Researcher: The surface this antibody Fv covers is mostly beta strand, with exposed hydrophobic side chains bordered by loops and a charged helical stretch. It belongs to an SMP-30/gluconolaconase/LRE-like protein from Pseudomonadota.

Target: MNRLGRDEPLPPQMQGRWIGADDPLSELVVNGGTITCFGSVVNYDHKVIIEKDGALTVGLGVDDDSRIDDFQRENITGLVITPDGRFVVYNVRFGLEFVRPTP

Starting antibody: VH: EVQLVQSGAEVKKPGASVKVSCKASGYTKDSQIMHWVRQAPGQGLEWIGGILPLIDIAFYRRKFQGRVTMTADTSTSTVYMELSSLRSEDTAVYYCARGSGSSGAFYYWGQGTLVTVSS VL: DVQVTQSPSSLSASVGDRVTITCRSSESLHEYYGKIYFSWYLHKPGKAPQLLIYEASKRASGVPDRFSGSGSGTDFTLTISSLQPEDFATYYCQQLSYPPLTFGQGTKVEIK

Predicted starting complex, target first:
Amino acid sequence: MNRLGRDEPLPPQMQGRWIGADDPLSELVVNGGTITCFGSVVNYDHKVIIEKDGALTVGLGVDDDSRIDDFQRENITGLVITPDGRFVVYNVRFGLEFVRPTP
Amino acid sequence: EVQLVQSGAEVKKPGASVKVSCKASGYTKDSQIMHWVRQAPGQGLEWIGGILPLIDIAFYRRKFQGRVTMTADTSTSTVYMELSSLRSEDTAVYYCARGSGSSGAFYYWGQGTLVTVSS
Amino acid sequence: DVQVTQSPSSLSASVGDRVTITCRSSESLHEYYGKIYFSWYLHKPGKAPQLLIYEASKRASGVPDRFSGSGSGTDFTLTISSLQPEDFATYYCQQLSYPPLTFGQGTKVEIK
Repeated sequence: MNRLGRDEPLPPQMQGRWIGADDPLSELVVNGGTITCFGSVVNYDHKVIIEKDGALTVGLGVDDDSRIDDFQRENITGLVITPDGRFVVYNVRFGLEFVRPTP
Repeated sequence: EVQLVQSGAEVKKPGASVKVSCKASGYTKDSQIMHWVRQAPGQGLEWIGGILPLIDIAFYRRKFQGRVTMTADTSTSTVYMELSSLRSEDTAVYYCARGSGSSGAFYYWGQGTLVTVSS
Repeated sequence: DVQVTQSPSSLSASVGDRVTITCRSSESLHEYYGKIYFSWYLHKPGKAPQLLIYEASKRASGVPDRFSGSGSGTDFTLTISSLQPEDFATYYCQQLSYPPLTFGQGTKVEIK
């Protein structure tokens, strides 16, 4: 549907610097299409943006099926902002909630 | 402290479905993944899948894809696992377990729910 | 799928013995986000499993010092330095690097 390349930006609501809700030393940075989670750049090829029931979800993917296992091993695979503004990134192992840093 | 309380034992016939609940009490985080694990008699632990209740996104082991559905009701802090087209091989104790932090380790476990599938 | 093979499948031991259980992963479990996604659990009949070790080597809250974990890559070890009566149980390892999140087949530790 809204299938976008790596270089196209994530939604404006996800841009900028975030810290872990339970661990302020954990950092997520979104800069355009570049996602840096815990200091490591997420290695993805395309994203799908879904808006439904007030939630904004970004699903991350790779173009080459032979890379799917490595991608899932190495990376978060999705990001979501809930209707009440909670930001969560996830993979099969965990969900991590992020908040804006306090000035 | 987190406690996970599961629904009671079930006896089912082949071809039926079963829906097991897992209610979290104490400190509850709907942004953590709730996993389901089973143990058939005389066998080891087998991961079935998990659900992230906050956004109702589920991950299923391929073996169960098409027969399992996981859902969440965040208003009651409860997740559900439904397994359809039951076979005798599905007889097992079913556990919910909650992942914790960025390690994802299964820190909290429900007491288990015995599901018996017999003709 | 990543297979995890435990050894031994069972053992008999006395209170006070040093017990070593190993797991071998079919694929190397690389460190991601500064973590090795590997856990160990204790399981007694009629009880829920109990987390012992996470991230290959970290003890879960409330787990006694006699339990230790080590390993990386394909080879992981759980050690019980001095077996206690409450330690007679089945032990499982688990990899959490690749879905499906697979467990070893278990090691039953029985009283000699």

Modeller: All structures and binding changes here are computed, with no measurement to confirm them. Numbering runs sequentially along each chain.

Researcher: Heavy-chain Ser31 grazes the target around Val88, and light-chain Leu96 grazes target Arg93. How does a candidate with Ser31→Tyr and Leu96→Asn bind compared with the start?

Modeller: About as tightly, by prediction, so the start remains the running best. The tyrosine rests against target Val88, Leu96 and Glu97, while the asparagine stays marginal. The added contact brings the pair no clear gain.

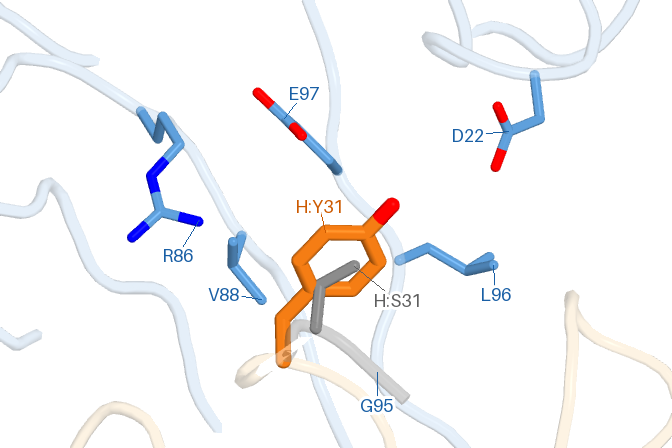
Heavy-chain Ser31→Tyr near target Val88, Leu96 and Glu97, with the old side chain gray, the new one orange and target residues blue. The close-ups each come from a single predicted structure, whose polar contacts are dashed; the text follows the consensus of the predictions, so the two can differ.

Researcher: Heavy-chain Leu54, in CDR-H2, lies against target Thr82, Arg86 and Val88. Would Leu54→Trp tighten or loosen the grip?

Modeller: Neither, the prediction suggests. Tryptophan keeps only Thr82, and heavy-chain Lys29 loses its salt bridge to target Asp22. The larger ring may compensate, or those contacts may matter little.

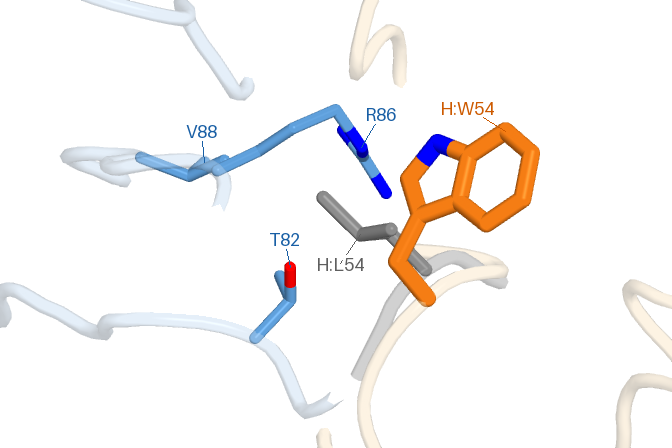
Heavy-chain Leu54→Trp with target Thr82, Arg86 and Val88.

Researcher: Heavy-chain Ile55 touches target Val80 and Tyr90. Suppose I claim Ile55→Phe makes a better binder. Do you agree?

Modeller: I disagree; it is predicted to bind worse. The ring contacts target Val80, Thr82 and Val88 but leaves Tyr90. The heavy-chain Lys29 salt bridge also goes, but the previous candidate tolerates that, so losing Tyr90 is the likelier cause.

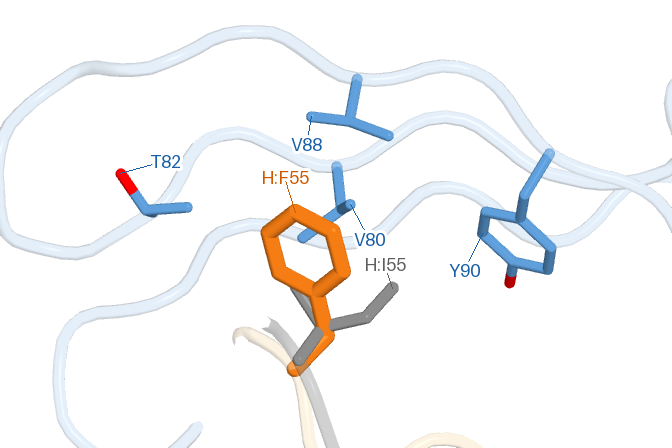
Heavy-chain Ile55→Phe with target Val80, Thr82, Val88 and Tyr90.

Researcher: Light-chain Tyr98, in CDR-L3, leans on target Arg73. After Tyr98→Asn, is binding more or less avid?

Modeller: Apparently neither; computed binding looks unchanged. Asparagine still meets Arg73, although light-chain Glu27 loses its salt bridge to that arginine. The ring seems dispensable in this setting.

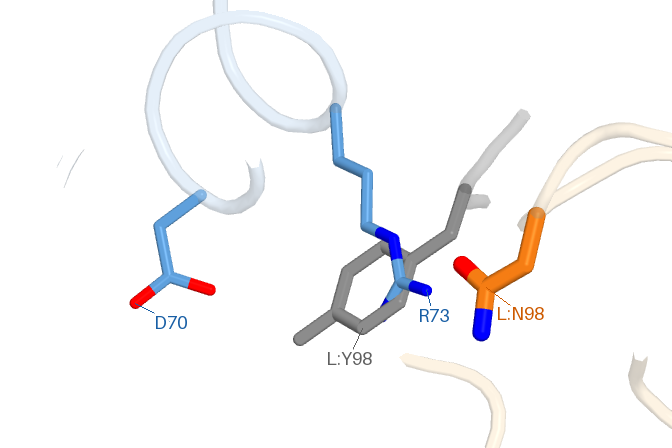
Light-chain Tyr98→Asn with target Asp70 and Arg73.

Researcher: Heavy-chain Phe59 covers target Tyr90, Asn91 and Val92, while heavy-chain Gly101 skims target Phe94 and Leu96. What follows from Phe59→Gln with Gly101→Ile?

Modeller: Decline, as predicted. This candidate cannot be placed reliably on the target, so its contacts are unknown. Removing an aromatic ring from a hydrophobic patch could hurt, as could crowding a glycine position.

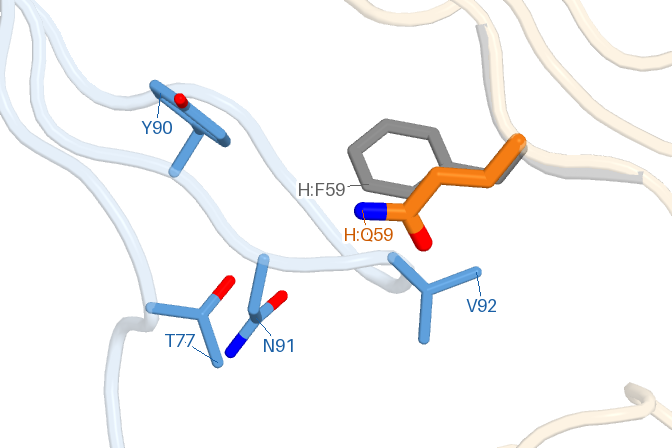
Heavy-chain Phe59→Gln, laid onto the earlier design's pose, with target Tyr90, Asn91 and Val92.

Researcher: Back to heavy-chain Ser31 and its faint contact around target Val88. How does Ser31→His stack up against the running best?

Modeller: Roughly level in predicted binding. Histidine reaches target Val88, Leu96 and Glu97, but heavy-chain Ile33 loses target Val92 and heavy-chain Leu54 loses target Arg86. Gains and losses may cancel.

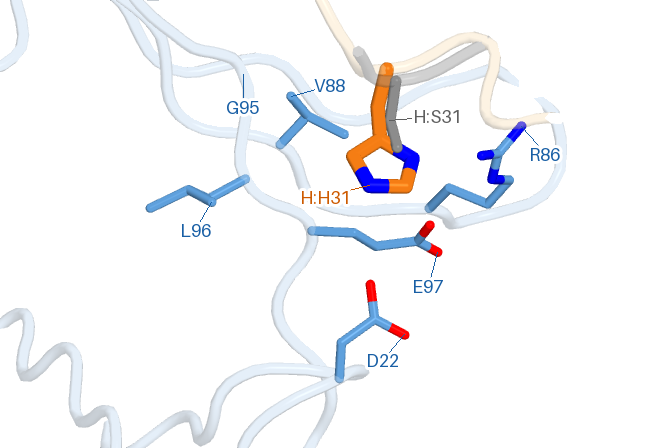
Heavy-chain Ser31→His with target Arg86, Val88, Leu96 and Glu97.

Researcher: Heavy-chain Ile33, in CDR-H1, sits against target Val92, Arg93 and Phe94. Describe how Ile33→Gln binds compared with the running best.

Modeller: It is expected to bind much the same. Glutamine keeps the Phe94 contact and hydrogen-bonds to the backbone of target Asn91 and Phe94, which plausibly repays the lost hydrophobic packing. The start is still the running best.

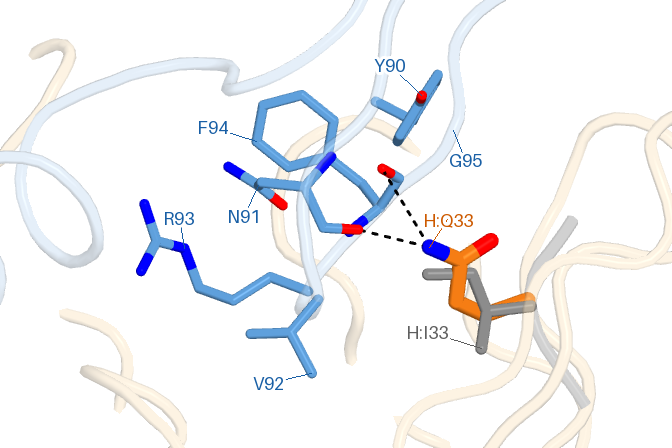
Heavy-chain Ile33→Gln with target Asn91, Val92, Arg93 and Phe94.

Researcher: Light-chain Tyr32, in CDR-L1, rests on Arg73 and Glu74 of the target's helix. Would Tyr32→Ser tighten or loosen the grip?

Modeller: Tighten it, by prediction, and this becomes the running best. Serine still touches Glu74 and hydrogen-bonds to its backbone, while light-chain Tyr33 gives up its own bond there and gains contact with target Ser40. A small hydroxyl side chain probably fits this polar edge better than a bulky ring.

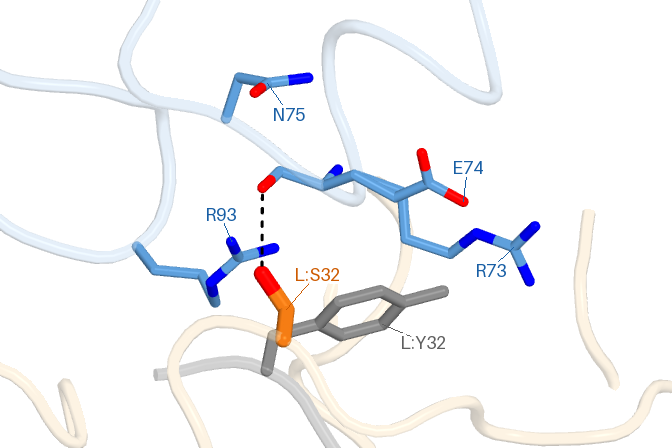
Light-chain Tyr32→Ser with target Arg73, Glu74 and Asn75.

Researcher: Heavy-chain Ile57, in CDR-H2, touches target Tyr90. Suppose I claim Ile57→Leu beats the running best. Do you agree?

Modeller: I agree; modelled binding improves, and the mutation is carried forward. Leucine also meets Tyr90. Heavy-chain Ser31 gains target Val88, while contacts elsewhere with target Val92, Arg86 and Ser40 drop away. Branching farther from the backbone may seat leucine better on the ring, but the contacts don't settle it.

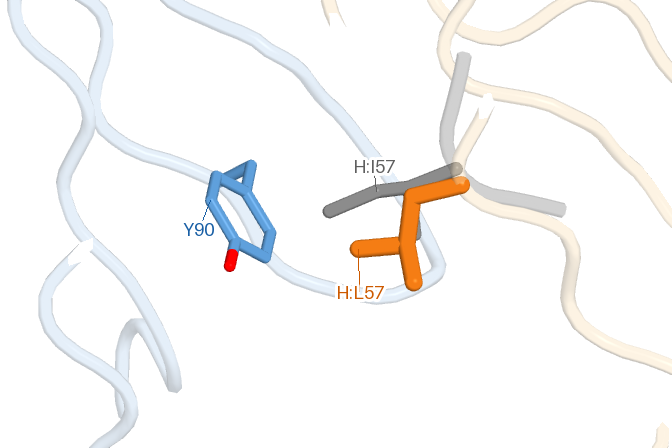
Heavy-chain Ile57→Leu with target Tyr90.

Researcher: Heavy-chain Ser31 now touches target Val88 and hydrogen-bonds to target Glu97. After Ser31→His in this background, is binding more or less avid?

Modeller: Predicted binding looks unchanged. Histidine lies against target Val88, Leu96 and Glu97 without that hydrogen bond, apparently an even trade. Serine stays.

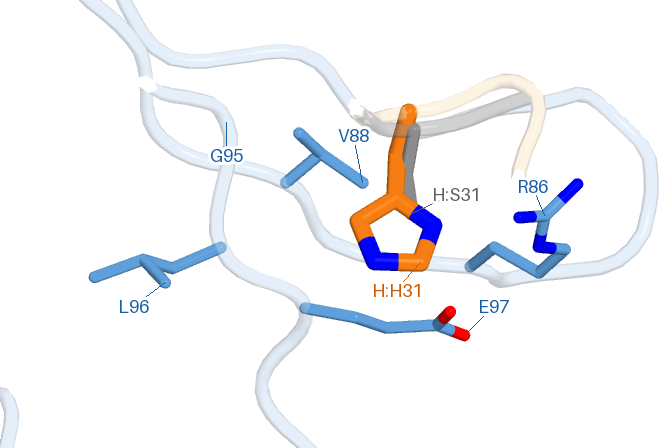
Heavy-chain Ser31→His with target Val88, Gly95, Leu96 and Glu97.

Researcher: Light-chain Tyr33 nestles among target Cys37, Phe38, Asn75, Ile76 and Phe94, hydrogen-bonding to the Ile76 backbone. What follows from Tyr33→Trp together with heavy-chain Ser31→Arg, at that Val88 and Glu97 site?

Modeller: Decline, and the predicted drop is large. Arginine forms salt bridges with target Asp22 and Glu97, and its backbone bonds to that of target Gly95. Tryptophan keeps most neighbours and adds target Glu74, but loses Cys37 and the Ile76 hydrogen bond. Since heavy-chain position 31 tolerates other large residues, I suspect the missing tyrosine hydroxyl, though neither mutation is seen alone.

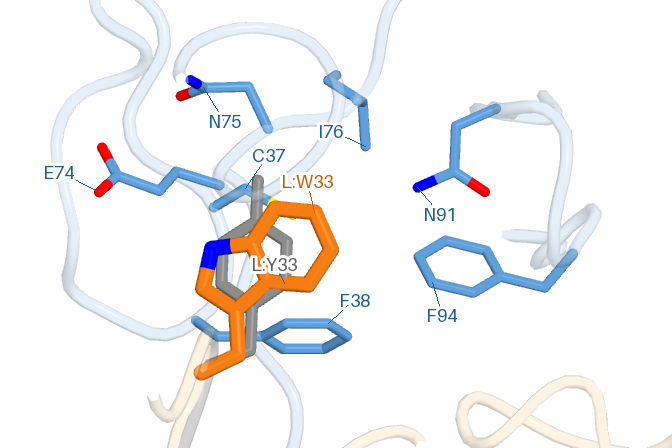
Light-chain Tyr33→Trp with target Cys37, Phe38, Asn75, Ile76 and Phe94.

Researcher: Heavy-chain Ser102, in CDR-H3, contacts target Leu96. How does Ser102→Arg stack up against the running best?

Modeller: Roughly level, as computed, so it isn't kept. Arginine spans target Phe38 and Leu96 but finds no salt bridge, which may explain why its reach earns nothing.

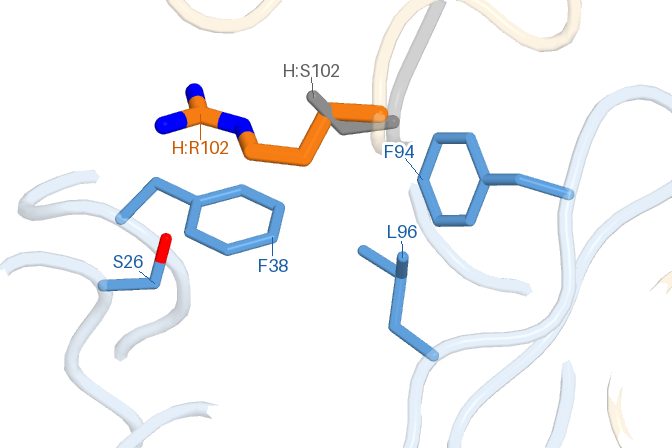
Heavy-chain Ser102→Arg with target Phe38, Phe94 and Leu96.

Researcher: Heavy-chain Gln32 hydrogen-bonds to the backbone of target Gly95, and heavy-chain Phe106 has no lasting target contact. Describe how Gln32→Glu with Phe106→Tyr binds.

Modeller: More tightly than the running best, by prediction, so both are carried forward. Glutamate only brushes Gly95, and tyrosine makes no consistent contact either. The contacts don't explain the gain. Charge or loop support might contribute, but neither mutation can be credited alone.

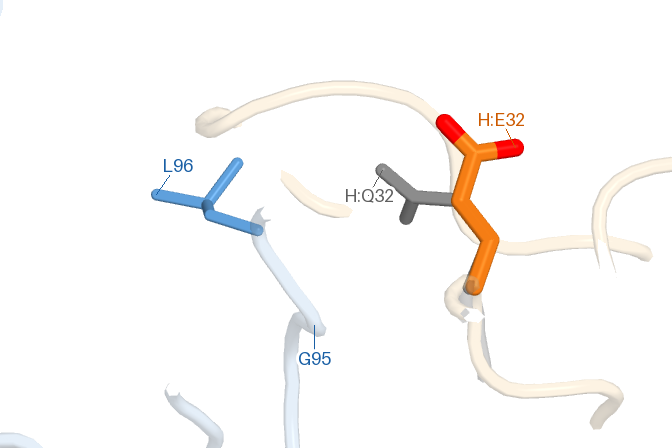
Heavy-chain Gln32→Glu with target Gly95 and Leu96.

Researcher: Heavy-chain Ser102 still rests on target Leu96. Would Ser102→Gly tighten or loosen the grip?

Modeller: Likely neither, the prediction says, and serine stays. Glycine hardly reaches target Phe94 and Leu96, suggesting the serine side chain contributes little.

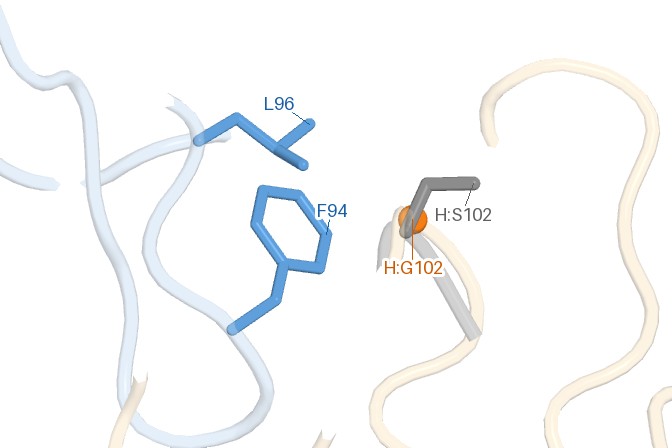
Heavy-chain Ser102→Gly with target Phe94 and Leu96.

Researcher: Heavy-chain Phe59 now covers target Tyr90 and Val92, with heavy-chain Ser102 on target Leu96. Suppose I claim Phe59→Ile with Ser102→Trp binds better. Do you agree?

Modeller: I disagree; predicted binding is worse. Isoleucine keeps Val92 but loses Tyr90. Tryptophan hydrogen-bonds to target Ser26 and spreads over target Cys37, Phe38, Phe94 and Leu96. Both candidates that replace Phe59 fall behind, which points to that ring, although each carries another mutation that could be responsible.

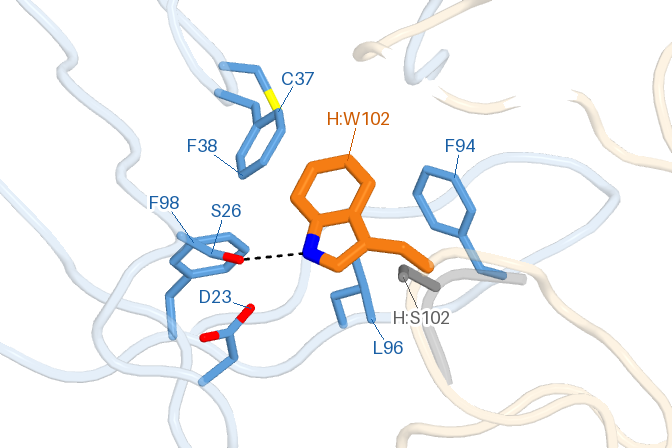
Heavy-chain Ser102→Trp with target Ser26, Cys37, Phe38, Phe94 and Leu96.

Researcher: Which candidate is best overall?

Modeller: The one combining light-chain Tyr32→Ser with heavy-chain Ile57→Leu, Gln32→Glu and Phe106→Tyr. It is predicted to bind far better than the start, with a confidently modelled interface.

Its sequence: VH: EVQLVQSGAEVKKPGASVKVSCKASGYTKDSEIMHWVRQAPGQGLEWIGGILPLIDLAFYRRKFQGRVTMTADTSTSTVYMELSSLRSEDTAVYYCARGSGSSGAYYYWGQGTLVTVSS VL: DVQVTQSPSSLSASVGDRVTITCRSSESLHESYGKIYFSWYLHKPGKAPQLLIYEASKRASGVPDRFSGSGSGTDFTLTISSLQPEDFATYYCQQLSYPPLTFGQGTKVEIK

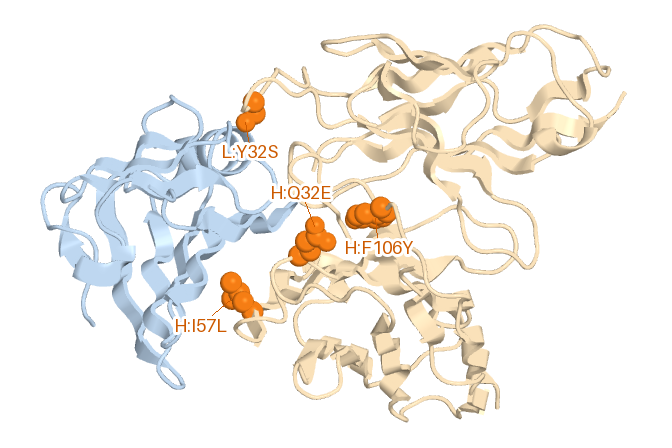
The whole final complex, with the target pale blue, the binder pale orange and side chains that differ from the start as orange spheres.

Researcher: So what does this target want from a binder?

Modeller: The predictions favor hydrophobic cover over target Tyr90 and Val92. Heavy-chain Leu52, Ile55, Leu57 and Phe59 gather on the tyrosine, while heavy-chain Ile33, Trp47 and Phe59 and light-chain Pro99 meet the valine. Shape appears to matter, with isoleucine preferred over phenylalanine at heavy-chain 55, leucine over isoleucine at 57, and probably an aromatic ring at 59.

By the target's helix, they favor side chains that hydrogen-bond to its backbone: a small serine at light-chain 32 for target Glu74, and probably tyrosine at light-chain 33 for target Ile76. Heavy-chain Glu32 and Tyr106 are favored as a pair.

Extra bulk at heavy-chain 31, 54 or 102 brings no predicted gain. Avoid mutations that pull away from target Tyr90 or give up the bond to target Ile76, even when the candidate adds contacts elsewhere.